# Minibinder substitutions against a dioxygenase beta subunit

A histidine, flanked by a lysine and a valine, marks a loop on the target, the beta subunit of an aromatic-ring-hydroxylating dioxygenase from Actinomycetes. The site also includes a short strand and an arginine-rich helix.

Target sequence: MKDLELVGDVTDFLLLEAELADASAYDEWLALWDDPCTYWVPCNLDDYDPTKHVSIIYDDRARLEERCFRLTAGGAHSQEPRSKVCRVVGNIRVVNPHGEDDTVEATARTILVELRLGRKSVYAARVHYTLRRTPEGFKLRHKKVLLLDADEPLGNMTFLI

Starting binder, with two helices and 63 residues: GDFSEYEELDKIKEIMMKILIKAIKIVNYIHENKGDELSDKQKKILEQMTELLKEASWDLQFI

All structures and binding outcomes here are predicted, not measured. Each round modifies the current lead, the best design so far, and only improvements carry forward.

## Round 1: N28V

Binder Asn28, in helix 1, rests against target His53 and hydrogen-bonds to target Asn44 and the Val54 backbone. If N28V is made, the binder is predicted to bind worse. Valine touches target Leu45 and His53 but cannot form either hydrogen bond, which probably explains the decline.

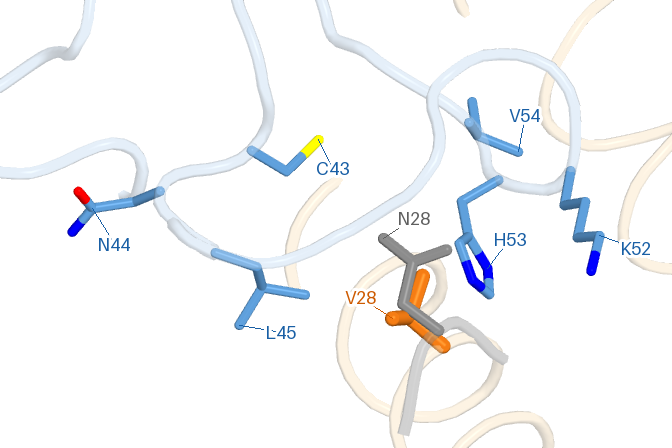
N28V, with the old side chain gray, the new one orange, and target residues including Asn44, His53 and Val54 blue. Dashes in these pictures mark polar contacts in a single prediction; a bond that most other predictions lack is treated as absent in the text.

## Round 2: Y6D

Binder Tyr6, in helix 1, lies against target Glu80, Pro81 and Leu117. The computed read on Y6D is probably no real difference in affinity. Aspartate keeps only the Leu117 contact, suggesting that the ring's other contacts add little.

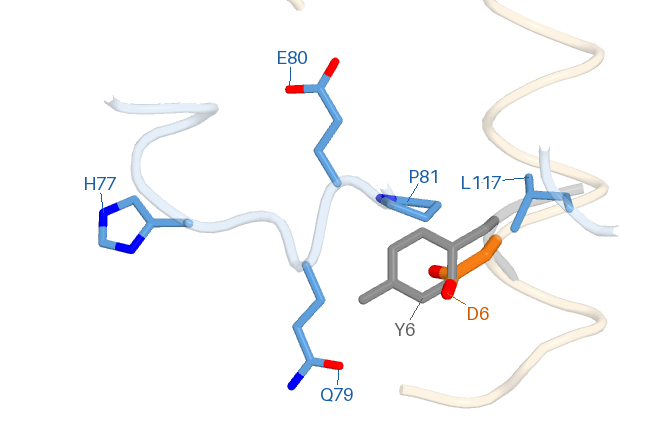
Y6D beside target Glu80, Pro81 and Leu117.

## Round 3: S57I

Binder Ser57, in helix 2, hydrogen-bonds to the backbone of target Ile56, a strand residue. The predicted consequence of S57I is that binding improves. Isoleucine trades that bond for packing against Ile56, and binder His31 gains contact with target His53. Burying nonpolar surface here seems worth more than the serine's bond. S57I joins the current lead.

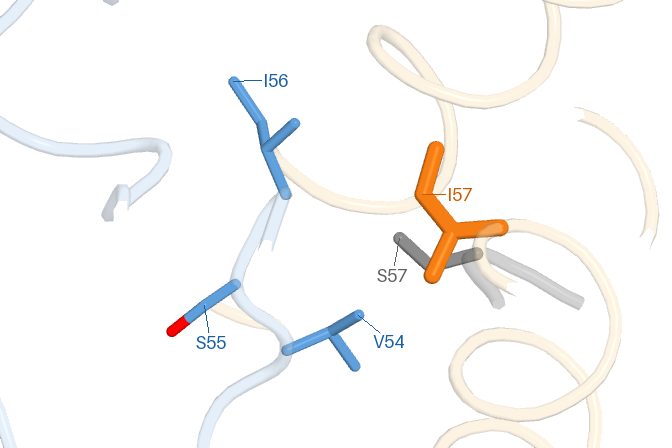
S57I beside target Val54, Ser55 and Ile56.

## Round 4: K54H

Binder Lys54, in helix 2, leans on target Val54. Predicted affinity with K54H shows a decline from the current lead. Histidine still touches Val54, while binder Lys13 and Phe62 lose hydrogen bonds to target Ser78. The local contacts do not explain the result.

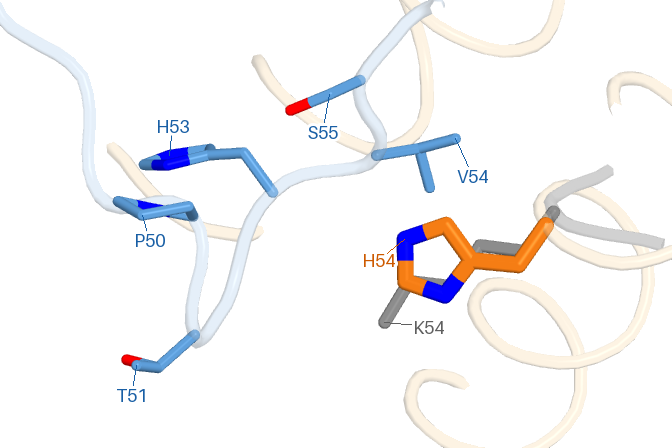
K54H near target Thr51, His53 and Val54.

## Round 5: E32H

Binder Glu32, in helix 1, only grazes target Asp47, Tyr48 and His53 in the current lead. Were the binder to take on E32H, the expected result would be essentially unchanged binding. Histidine settles against Tyr48 and His53, but the closer fit brings no evident benefit, so Glu32 stays.

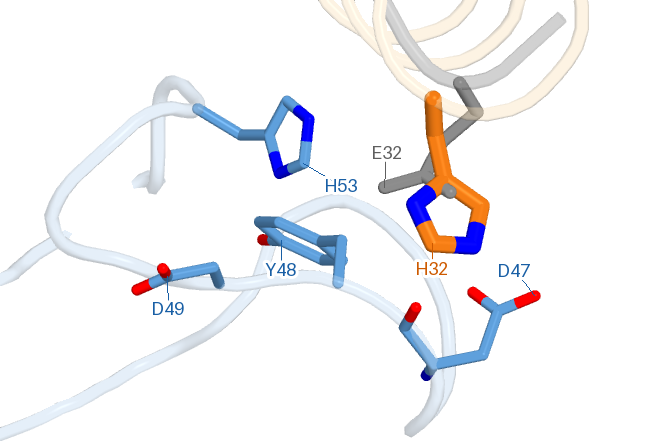
E32H near target Asp47, Tyr48 and His53.

## Round 6: K18T/N28H/K54Q/F62L

In helix 1, binder Lys18 touches target Pro153 and Leu154, while binder Asn28 engages target His53 and the Val54 backbone. In helix 2, binder Lys54 meets target Val54, and binder Phe62 covers target Arg67, Arg70 and Leu71, its backbone bonding to target Ser78. If all four substitutions are made, the binder is predicted to bind far worse.

Binder Thr18 loses Leu154, while binder His28 and Gln54 keep their predecessors' contacts. Binder Leu62 loses Leu71 and shifts its backbone bond to Arg70. Reduced nonpolar packing is a plausible cause, but no single substitution can be blamed.

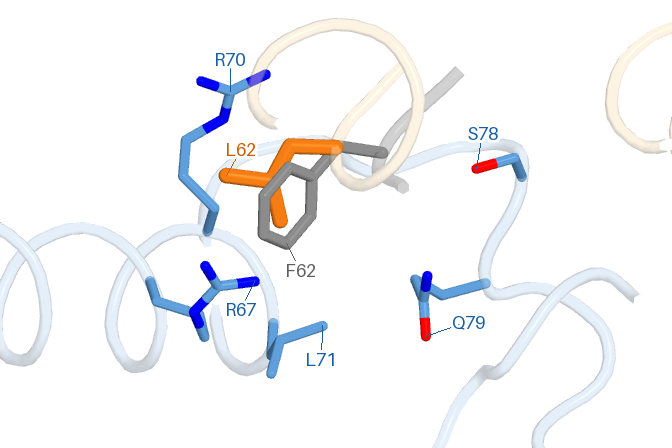
F62L beside target Arg67, Arg70 and Leu71.

## Round 7: Y6F

Y6F removes the hydroxyl from binder Tyr6, which contacts target Glu80, Pro81 and Leu117. The read from prediction is probably no real change in affinity. Phenylalanine keeps those contacts, so the hydroxyl appears dispensable.

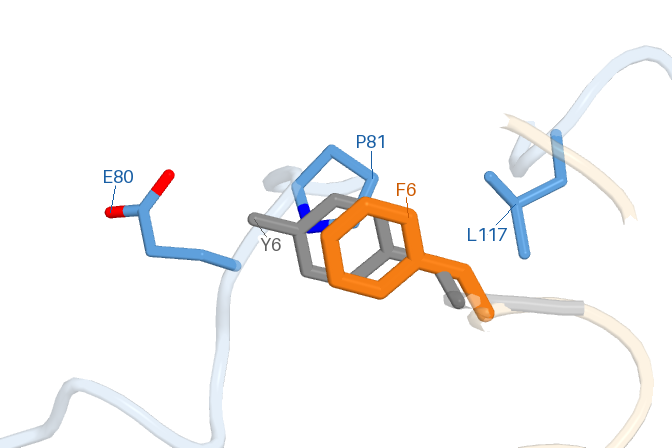
Y6F beside target Glu80, Pro81 and Leu117.

## Round 8: D2K

Binder Asp2, in the opening loop, has no lasting contact with the target. For the charge reversal D2K, the modelled consequence is that binding holds. Lysine finds no steady partner either, probably because the position is too far from the target.

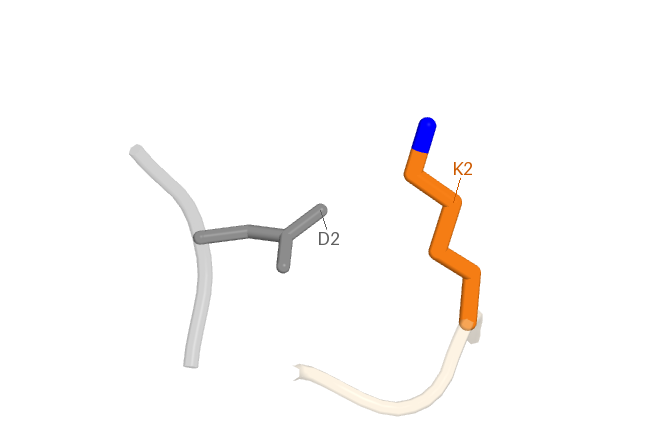
D2K, with the old binder overlaid on the new pose and no target residue near enough to draw.

## Round 9: E7L

Binder Glu7, in helix 1, sits against target Leu117. Computed affinity with E7L shows no real departure from the current lead. The new leucine only brushes Leu117, so a snug hydrophobic pair apparently fails to form.

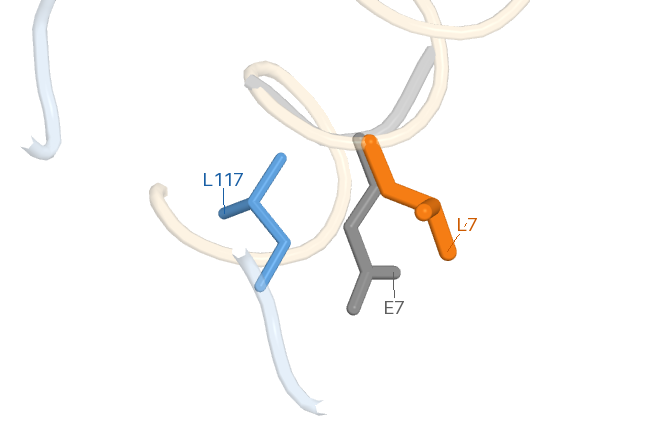
E7L near target Leu117.

## Round 10: K11L/E32H/T50I/E55K

Binder Lys11 (helix 1) and Glu55 (helix 2) have no stable target contacts. Binder Glu32 skims target Asp47, Tyr48 and His53, and binder Thr50 (helix 2) just reaches target Lys52 and Val54. Were the binder to take on this set, the predicted result would be improved binding.

Binder Leu11 and Lys55 remain off the interface. Binder His32 packs against target Tyr48 and His53, and binder Ile50 against target His53 and Val54. Nearby, binder His31 moves its hydrogen bond from the target's Lys52 backbone to His53, and binder Lys25 and Asn28 gain contacts with target Asn44. A closer fit around this loop may explain the gain, though the round isolates no substitution. All four carry forward.

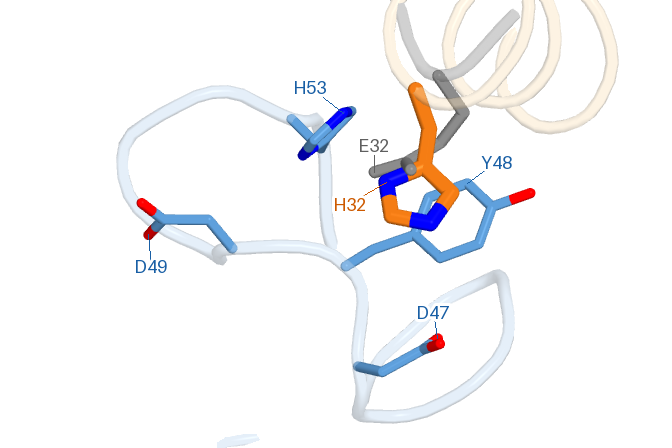
E32H beside target Asp47, Tyr48 and His53.

## Round 11: H32L

Binder His32 now lies against target Tyr48 and His53. If H32L is made, the binder is expected to bind worse. Leucine keeps only His53, and the new contacts of binder Lys25 and Asn28 with target Asn44 disappear. Since glutamate and histidine fare alike in round 5, this position may prefer a polar side chain that can reach Tyr48.

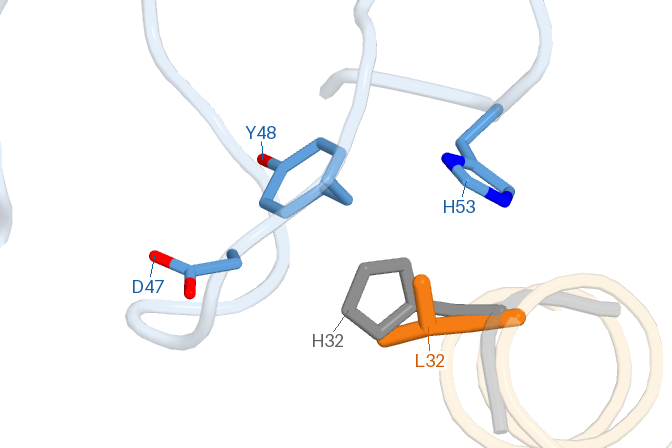
H32L near target Asp47, Tyr48 and His53.

## Round 12: Q48E

Binder Gln48, in helix 2, makes no consistent target contact. The modelled read on Q48E is probably no real difference in affinity. Glutamate also stays clear of the target. Binder Ile21 picks up packing with target Ile56 and Pro153, without apparent benefit.

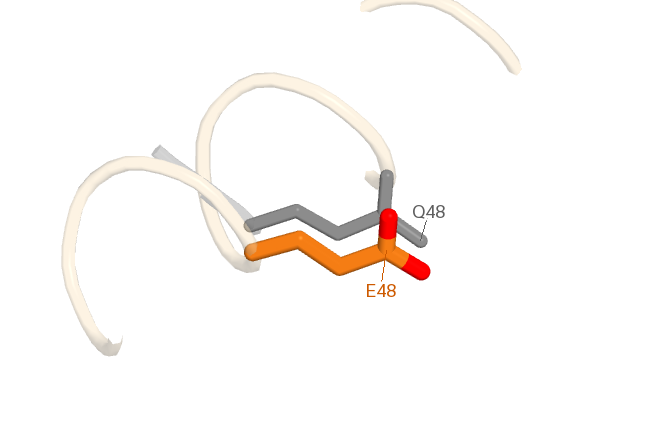
Q48E, with no target residue close enough to show.

## Round 13: H31F/I50V/I57V/F62Y

Binder His31, in helix 1, touches and hydrogen-bonds to target His53. Binder Ile50 meets target His53 and Val54, binder Ile57 meets target Ile56, and binder Phe62 covers target Arg67, Arg70 and Leu71. The predicted consequence of changing all four is that binding worsens greatly.

Binder Phe31 touches target Lys52 and His53 without the hydrogen bond. Binder Val50 loses His53, while binder Val57 retains Ile56. Binder Tyr62 leaves Arg70 and reaches target Met157 and Thr158. The missing bond, shorter side chains and shifted ring could each contribute, and their effects cannot be separated.

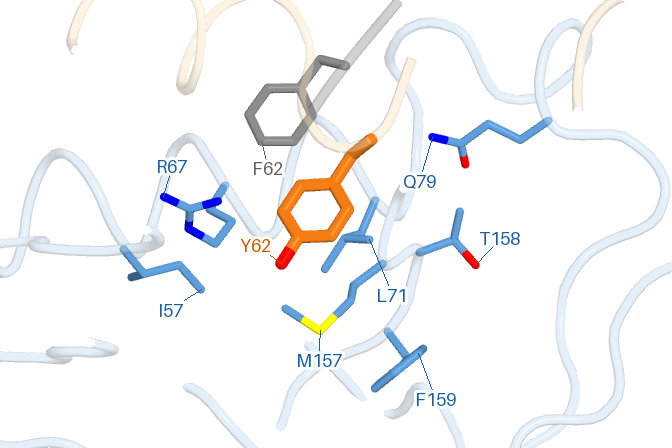
F62Y among target Arg67, Leu71, Gln79, Met157 and Thr158.

## Round 14: H31Q/H32E/I50T/Q61V

Binder His31, His32 and Ile50 all contact target His53. Binder Gln61, in helix 2, hydrogen-bonds to target Arg67 and the Ile56 backbone. Predicted affinity with these substitutions shows a steep decline from the current lead.

Binder Gln31 still touches His53 but bonds to the target's Lys52 backbone, and binder Glu32 and Thr50 both lose His53. Binder Val61 exchanges its hydrogen bonds for contact with target Met157. Loosening the loop contacts and the polar link together may account for the size of the drop.

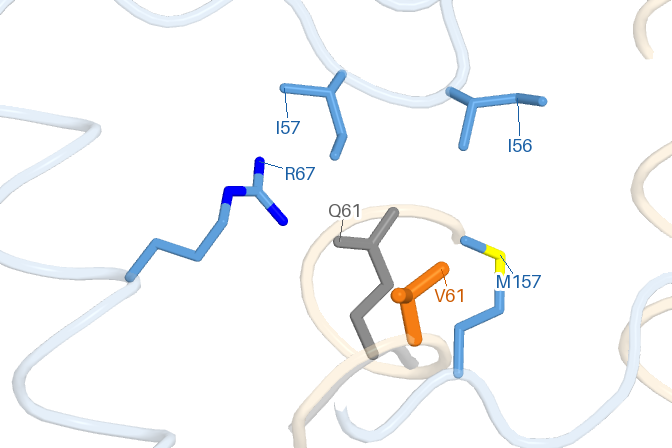
Q61V near target Ile56, Arg67 and Met157.

## Round 15: L9H

Binder Leu9, in helix 1, has no regular partner on the target. Were the binder to take on L9H, predicted binding would stay about the same. Histidine reaches target Ser78, while binder Asp10 loses its salt bridge to target Arg119 and binder Ile50 slips off target His53. These shifts may be minor or may cancel.

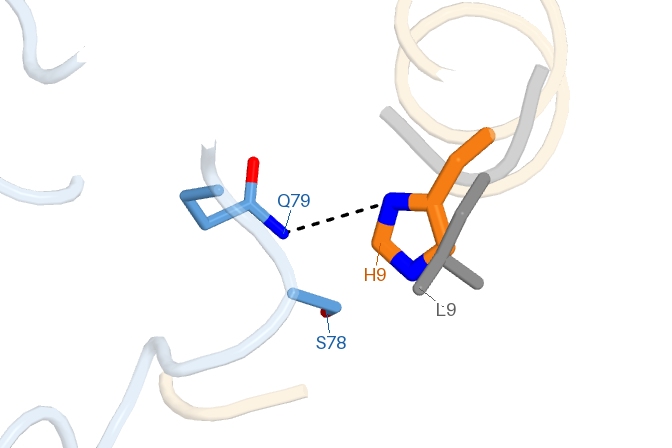
L9H near target Ser78 and Gln79.

## Round 16: I50T

Binder Ile50 rests on target His53 and Val54. If I50T restores the starting residue, the binder is predicted to bind worse. Threonine keeps only Val54. Binder His31 also loses its bond to His53, and binder Lys25 and Asn28 lose contacts with target Asn44. This lone reversal suggests that Ile50 contributes to the round 10 gain, perhaps because its larger nonpolar side chain helps seat the whole loop.

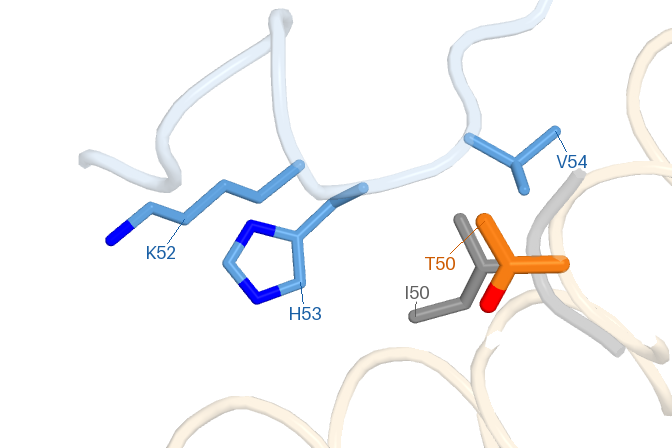
I50T beside target Lys52, His53 and Val54.

## Final design: K11L/E32H/T50I/E55K/S57I

The best design combines rounds 3 and 10. It is predicted to bind far better than the start, and its interface is modelled with confidence.

Final sequence: GDFSEYEELDLIKEIMMKILIKAIKIVNYIHHNKGDELSDKQKKILEQMIELLKKAIWDLQFI

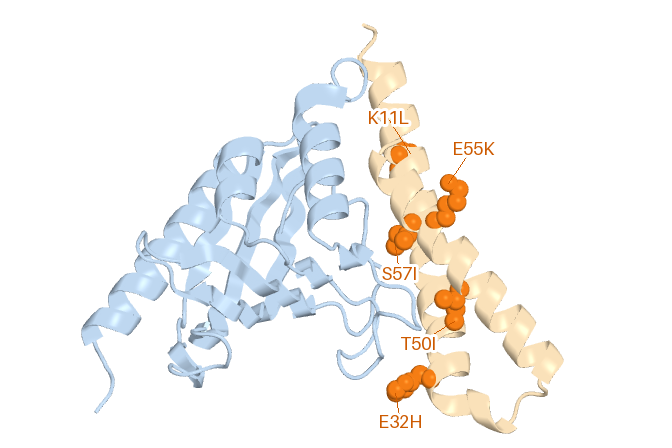
The final complex, with the target pale blue, the binder pale orange, and side chains that differ from the start as orange spheres.

## What this target wants from a binder

The predictions favor nonpolar packing along the target's His53 to Ile56 stretch, with isoleucine preferred over threonine at binder position 50 and over serine at 57. Around it they favor polar binder residues: Asn28 bonding to target Asn44 and the Val54 backbone, and histidine at 32 beside target Tyr48, although glutamate does as well in an earlier lead. Binder position 54 prefers lysine to histidine.

Binder His31, Gln61 and Phe62 look worth keeping, the first two for hydrogen bonds and the last for aromatic packing, though they change only in groups. Binder Trp58 lies on the target's arginine-rich helix and binder Asp10 pairs with target Arg116 and Arg119, but neither is varied.

On the binder, the predictions argue against N28V, H32L, I50T and K54H, and against the combinations tried that disturb several interface contacts at once. The substitutions tried at positions 2, 6, 7, 9 and 48 make little predicted difference.